A binder for this site on the hydrogenase maturation protease from Chloroflexota has to cover greasy side chains while accommodating the acids beside them. Methionine, leucine and alanines offer nonpolar surface, whereas an aspartate and a glutamate need water or polar partners. The effects described here, structures and outcomes alike, come from a prediction model rather than measurement, and real binding may differ.

The target sequence: MCETLIIGIGNPIRGDDALGWASVEALNAHDLPPYTRTLCVQQLTMDLVEEVAAAQRVFFIDARAAEPPGALHVEHITPDTCLETHLTHFFDPRTLLAAVQALYGHHPPATLFSINTTAFAYGAPISPPVQRALPELLCRVRHALRSKTPQEAQSGH

The starting design, an 84-residue minibinder: SREEFRELFRGFREGRIRASEFANSPYFRHVIAALPLQIQILLLEYFERRYEEMAESEDPEVAEEAREALEVARERLREARRRQ

This is the structural model for those sequences.
């Protein structure tokens, strides 16, 4: 049973879209708590619903196409679908949670960690504003990993 | 039931269940029809893509079964989009 599932999202060769994968790589370079799993994907798909449903909590890490570059967001997210988003075939983490809820009758608590960027040039390195924000993002992820999961919080003798 | 669908879906993803068998199963039909409409559409779009990929298989049996499943998924998807 996975306590925490960490999903880095994005295309690693498209500038700041590498943020999710770079973050997972940085987290894996240090000891992670037991029962922590990491996964890197270019996009979310229905292939993930079972693994997400089995986790006690999920962290998503993604670039956010917004201004100002470098702004960090840490958001508790819940299932959400809207009519406009299904027309694009793109899965937002909230939409993936909605599919999990519909198929499994529940969803784990989920947190989305993101940094604003406008720099998606093919082959470019991660931009300076995102590089400067990355240590704080990782700090926030590591801090969240130290918090008790719902199962740990209920587990008392 | 949703549990039976989950088991079939796992078997399909892991290659233990053929595309035509999965697409024609009563669990596939009943479970998907019971989902919120937006989720039905997203799931059917996922299967459409998967069956399109499998239809390009060099294994003729895999490709033929995928084409059958693809027609089922496309019909269901057209119906779901009309109800939107």
């Amino acid at each position: 049973m996975c306590e925490t599932l960490i999903i880095g999202i994005g295309n690693p060769i498209r500038g700041d879209d590498a943020l999710g994968w770079a973050s997972v790589e940085a987290l894996n370079a240090h000891d992670l708590p037991p029962y922590t799993r990491t996964l890197c994907v270019q996009q979310l798909t229905m292939d993930l619903v079972e693994e997400v449903a089995a986790a006690q909590r999920v962290f998503f890490i993604d670039a956010r196409a917004a201004e100002p570059p470098g702004a960090l967001h840490v958001e508790h997210i819940t299932p959400d679908t809207c009519l406009e988003t299904h027309l694009t075939h793109f899965f937002d983490p909230r939409t993936l949670l909605a599919a999990v809820q519909a198929l499994y009758g529940h969803h784990p608590p989920a947190t989305l960690f993101s940094i604003n960027t406008t720099a998606f040039a093919y082959g470019a390195p991660i931009s300076p504003p995102v590089q400067r924000a990355l240590p704080e993002l990782l700090c926030r992820v590591r801090h969240a990993l130290r918090s008790k999961t719902p199962q740990e919080a209920q587990s008392g003798h | 039931s949703r549990e039976e669908f989950r088991e079939l879906f796992r078997g399909f993803r892991e290659g233990r269940i053929r595309a035509s068998e999965f697409a024609n199963s009563p669990y596939f039909r009943h479970v998907i029809a019971a989902l919120p409409l937006q989720i039905q559409i997203l799931l059917l779009e996922y299967f459409e893509r998967r069956y399109e990929e499998m239809a390009e298989s060099e294994d003729p049996e895999v490709a033929e079964e995928a084409r059958e499943a693809l027609e089922v998924a496309r019909e269901r998807l057209r119906e779901a989009r009309r109800r939107q």

The binder approaches mainly with helices 1 and 4. Helix 1 reaches the target's E50, A102, L103 and Y104, while helix 4 meets M46, D47, T81, H89 and the alanines A98, A99 and A102. Each round mutates the baseline, the best design so far. Mutated positions are always the binder's.

Round 1 pairs L43Q with E45Q, and predicted engagement of the target wanes sharply. In the baseline, L43 rests against the target's M46 and E45 hydrogen-bonds to its H89, both from helix 4. The variant has no reliable placement. A polar amide probably suits methionine poorly, but the lost charge could also matter.

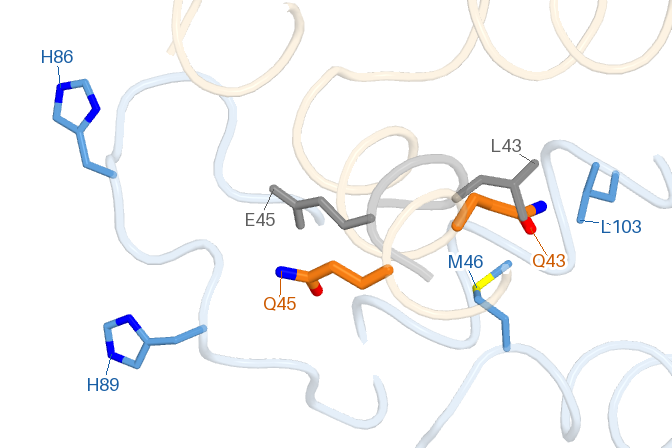
L43Q and E45Q near the target's M46, H86, H89 and L103, with old side chains gray, new ones orange and target residues blue. Only one of the repeated predictions is pictured each time, with dashes for its possible hydrogen bonds; the text follows the consensus of the predictions, so the two can differ.

Round 2 tests Q38N, which brings a loss in computed affinity. Q38, in helix 4, lies against the target's loop residue T81. The shorter asparagine keeps that contact and adds hydrogen bonds to T81, backbone included. Meanwhile the target's L103 trades the binder's L35 for L43. The extra bonds may come at the cost of shifted packing.

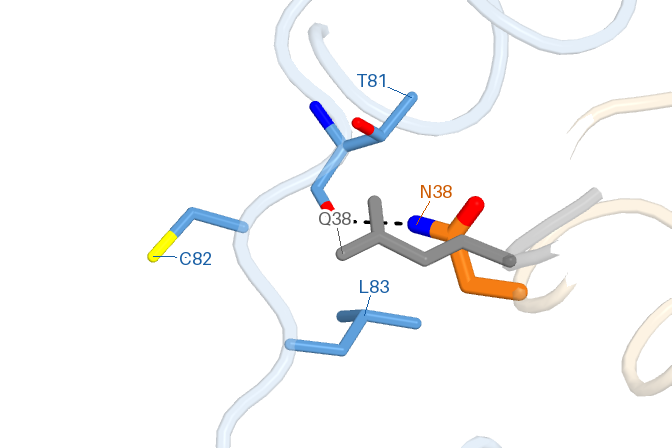
Q38N beside the target's T81, C82 and L83.

Round 3 makes L42N, and modelled affinity falls far below the baseline. L42, in helix 4, only grazes the target's M46 and T95, yet with asparagine the binder finds no dependable pose. The leucine may support nonpolar packing that its light contacts understate, and asparagine is also a poor helix former.

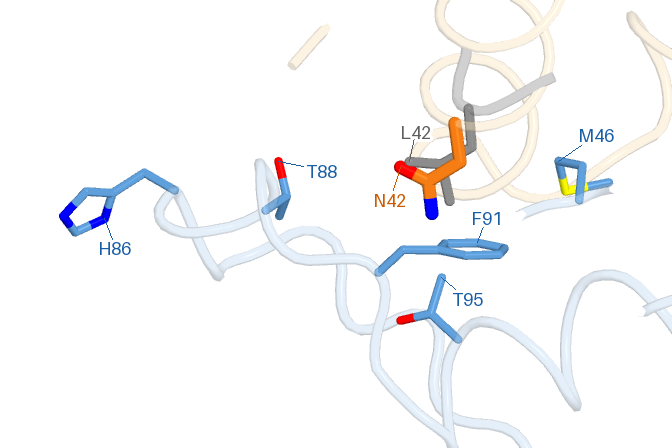
L42N with the target's M46, H86, T88, F91 and T95.

Round 4 puts R6M and F9L into helix 1, and the target is expected to find this a looser partner. Methionine keeps R6's contact with the target's Y104 and lies against L103, but gives up the hydrogen bond to the L103 backbone. F9 brushes the target's M46 and V49, whereas leucine makes no lasting contact. Either loss could be responsible.

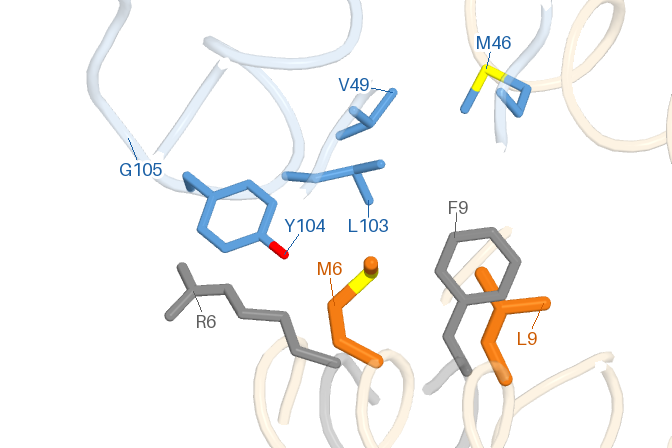
R6M and F9L with the target's M46, V49, L103, Y104 and G105.

Round 5 flags F9D as far looser than the baseline in prediction. The ring's light touch on M46 and V49 gives way to a complex the model cannot settle. A carboxylate is presumably costly beside these nonpolar target residues, and losing the ring may also disturb the binder's own packing.

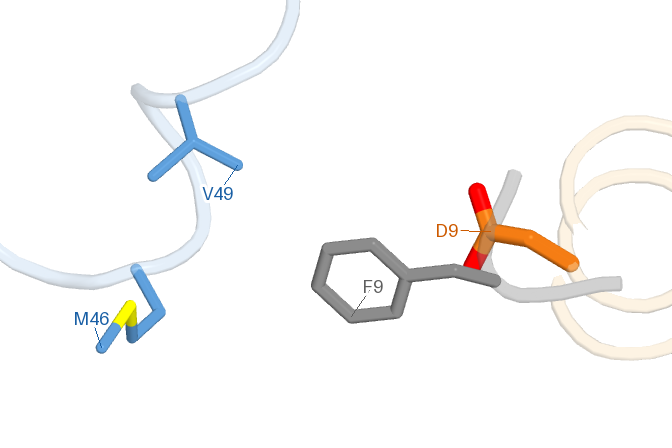
F9D laid onto the earlier design's pose, near the target's M46 and V49.

Round 6 combines R10K and Q38Y, a variant to drop because it is predicted to bind worse. In helix 1, lysine keeps R10's salt bridge to the target's E50 but loses its packing there. Tyrosine leaves T81 for the target's L83 and A98. Retained charge pairing and new ring contacts do not suffice, though the cost cannot be divided between the mutations.

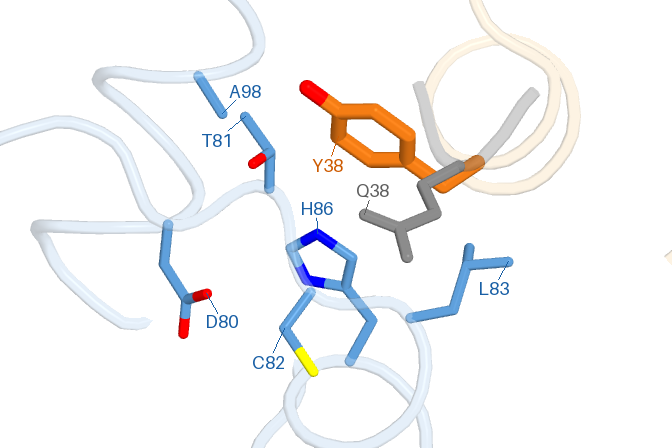
Q38Y among the target's D80, T81, C82, L83, H86 and A98.

Round 7 introduces F5V and Q38W, and modelled engagement drops steeply. F5, in helix 1, covers the target's L103, and Q38 meets T81. The variant yields no trustworthy pose. Valine may be too short to reach the leucine, or tryptophan too bulky for the loop.

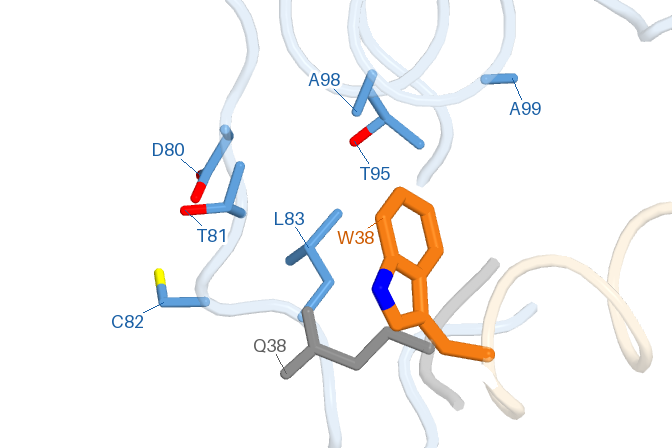
Q38W near the target's D80, T81, C82, L83, T95, A98 and A99.

Round 8 sets R2Y with F9M against the target, for a large loss in predicted affinity. R2, at the start of helix 1, hydrogen-bonds to the target's A102 backbone and leans on L103. The variant's placement is uncertain. Methionine keeps position 9 nonpolar but lacks the flat ring, a possible cause that cannot be separated from the new tyrosine.

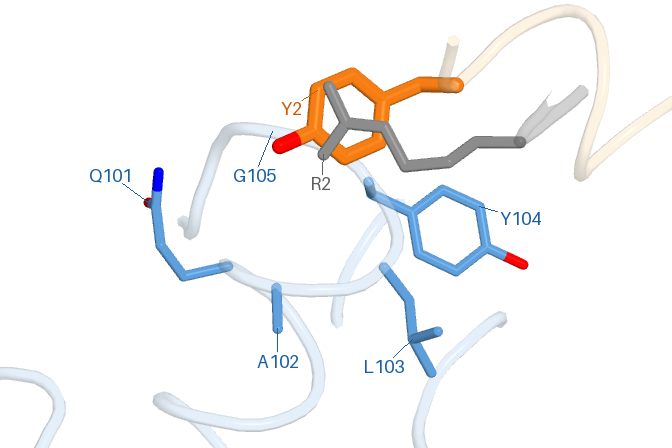
R2Y beside the target's Q101, A102, L103, Y104 and G105.

Round 9 joins P36Y and Q38F, and computed affinity declines far below the baseline. P36 sits in the loop before helix 4, just touching the target's A102, near Q38's contact with T81. No convincing complex emerges. Removing proline may loosen the loop, or the added rings may crowd the interface.

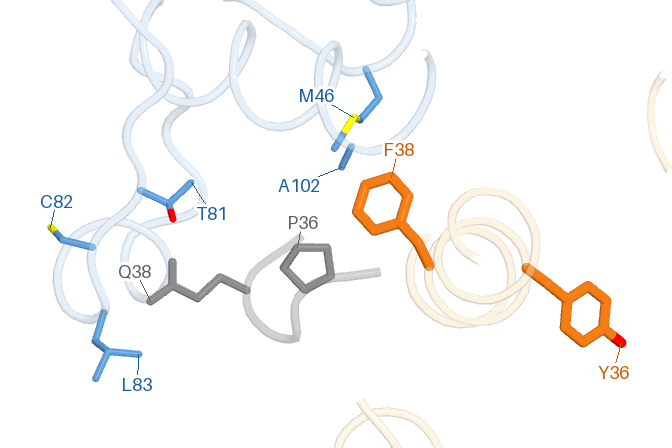
Q38F and P36Y laid onto the earlier design's pose, with the target's M46, T81, C82, L83 and A102.

Round 10 puts Y51F and M54Q into helix 4, and the target is expected to find this a tighter partner. Neither position holds a steady target contact before or after, so the contacts do not explain the gain. An effect on the binder's own structure is possible. Both mutations enter the baseline.

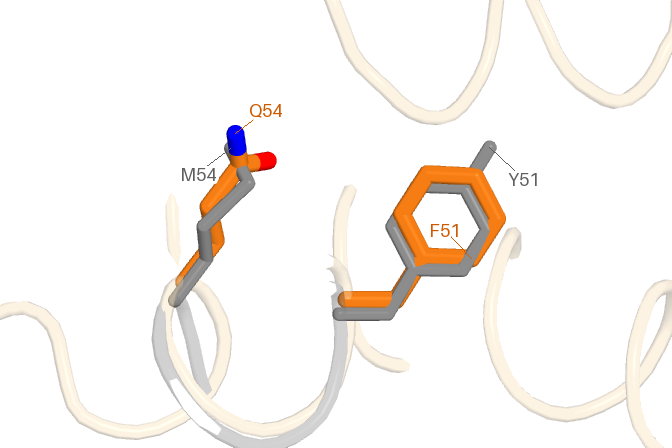
Y51F and M54Q, with no target residue close enough to be drawn.

Round 11 flags F9N with P36L as much looser than the new baseline in prediction. The glancing contacts of F9 with the target's M46 and V49, and of P36 with A102, give way to an unresolved pose. A small polar residue at position 9 recalls F9D, although losing the loop proline may contribute.

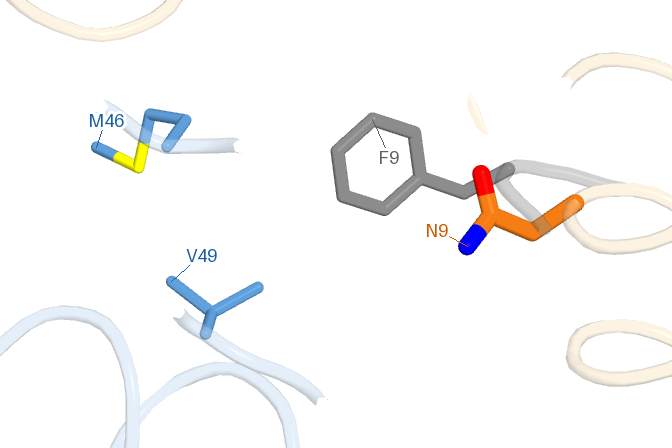
F9N laid onto the earlier design's pose, near the target's M46 and V49.

Round 12 tries Y46K, a variant to drop, with far weaker predicted binding. The binder's Y46, in helix 4, lies across the target's M46 and D47 and hydrogen-bonds to D47. Lysine could in principle pair with that acid, yet no credible pose results. Charge apparently cannot replace a ring that serves both nonpolar and polar neighbors.

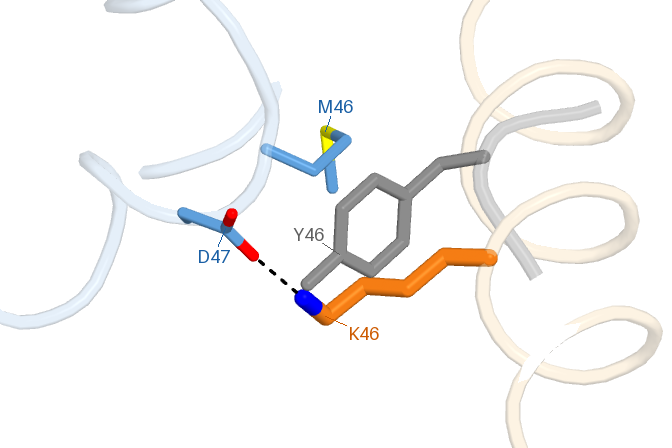
Y46K beside the target's M46 and D47.

Round 13 makes R6W, and predicted engagement wanes. Tryptophan spreads over the target's L103, Y104 and G105, and its hydrogen bond goes to the A102 backbone instead of L103's. Elsewhere, the binder's Q38 loses a hydrogen bond it makes to the T81 backbone in this baseline. The broader coverage may displace the binder from a better fit.

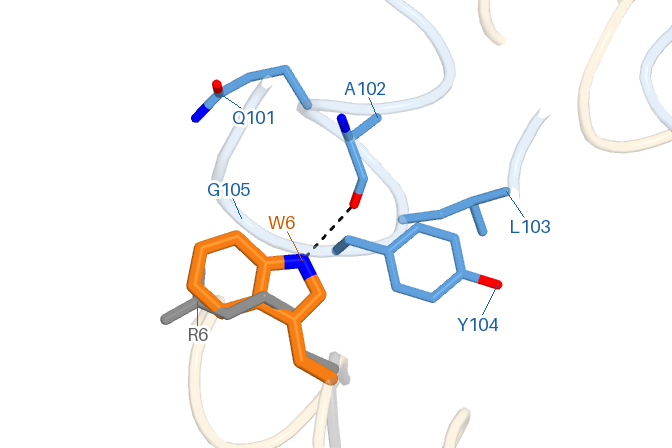
R6W, with the old binder laid onto the new pose, near the target's Q101, A102, L103, Y104 and G105.

Round 14 tests R2L, which brings a gain in computed affinity. Arginine's hydrogen bond to the target's A102 backbone is replaced by leucine packing against L103, and the binder's I39 shifts from T81 to A102. Nonpolar contact plausibly pays better here than a hydrogen bond that must compete with water. R2L joins the baseline.

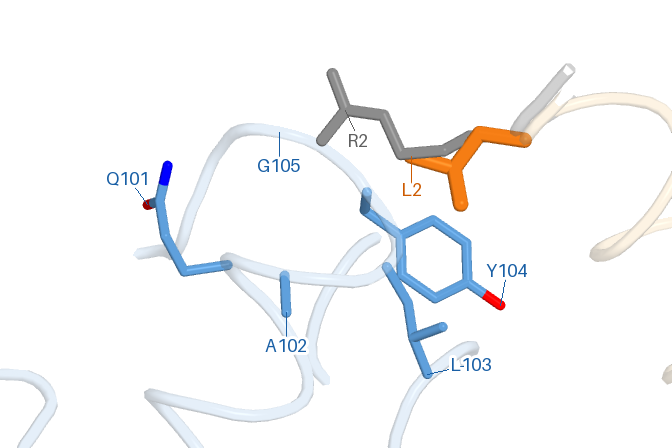
R2L beside the target's Q101, A102, L103, Y104 and G105.

Round 15 pairs F5L with R13K in helix 1, and modelled affinity sinks far below the baseline. Lysine preserves R13's salt bridge to the target's E50, but leucine loses F5's hold on L103. The binder's R6 gains a hydrogen bond to the Y104 backbone, and I39 slips from A102 back to T81. The missing ring is the likelier cause, though neither mutation is tested alone.

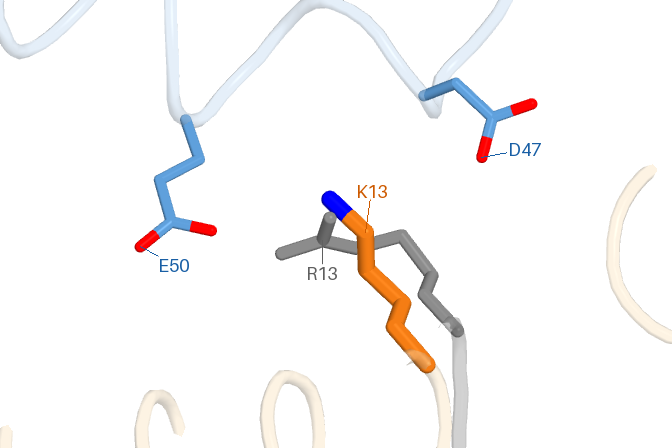
R13K with the target's D47 and E50.

The best design carries R2L, Y51F and M54Q. It has a confidently modelled interface and is predicted to bind far better than the start.

Its sequence: SLEEFRELFRGFREGRIRASEFANSPYFRHVIAALPLQIQILLLEYFERRFEEQAESEDPEVAEEAREALEVARERLREARRRQ

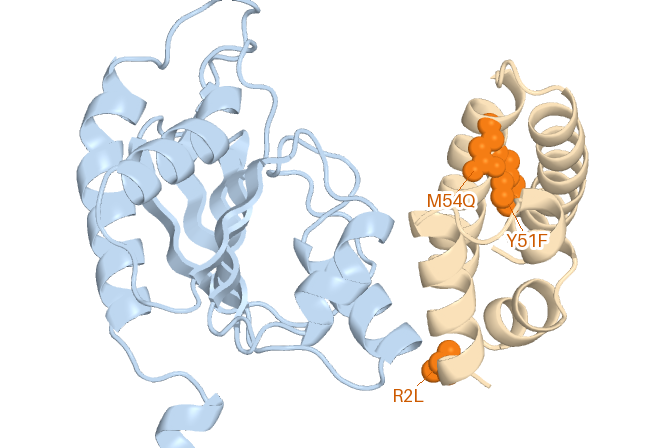
The whole final complex, target pale blue and binder pale orange, with side chains that differ from the start as orange spheres.

The predictions favor a nonpolar center with polar partners around it. The binder's L2, F5 and L43 cover the target's L103, L35 and I39 meet A102, and I39 extends over A98 and A99. L42 and L43 rest on M46, with L42 also reaching F91. Tyrosine at binder position 46 supplies both packing and a hydrogen bond to D47. The arginines R10 and R13 pair with the target's E50 and R50 with D47, while R6 bonds to the L103 backbone. Glutamine remains the preferred residue at position 38, against T81, and F51 and Q54 are favored as a pair for reasons the contacts leave open.

The predictions argue against polar replacements for F9 or L42, however light their contacts look, and against lysine for Y46 or tryptophan for R6. On the weaker evidence of paired mutations, they also discourage shrinking F5, making L43 polar, replacing P36 or placing an aromatic ring at position 38.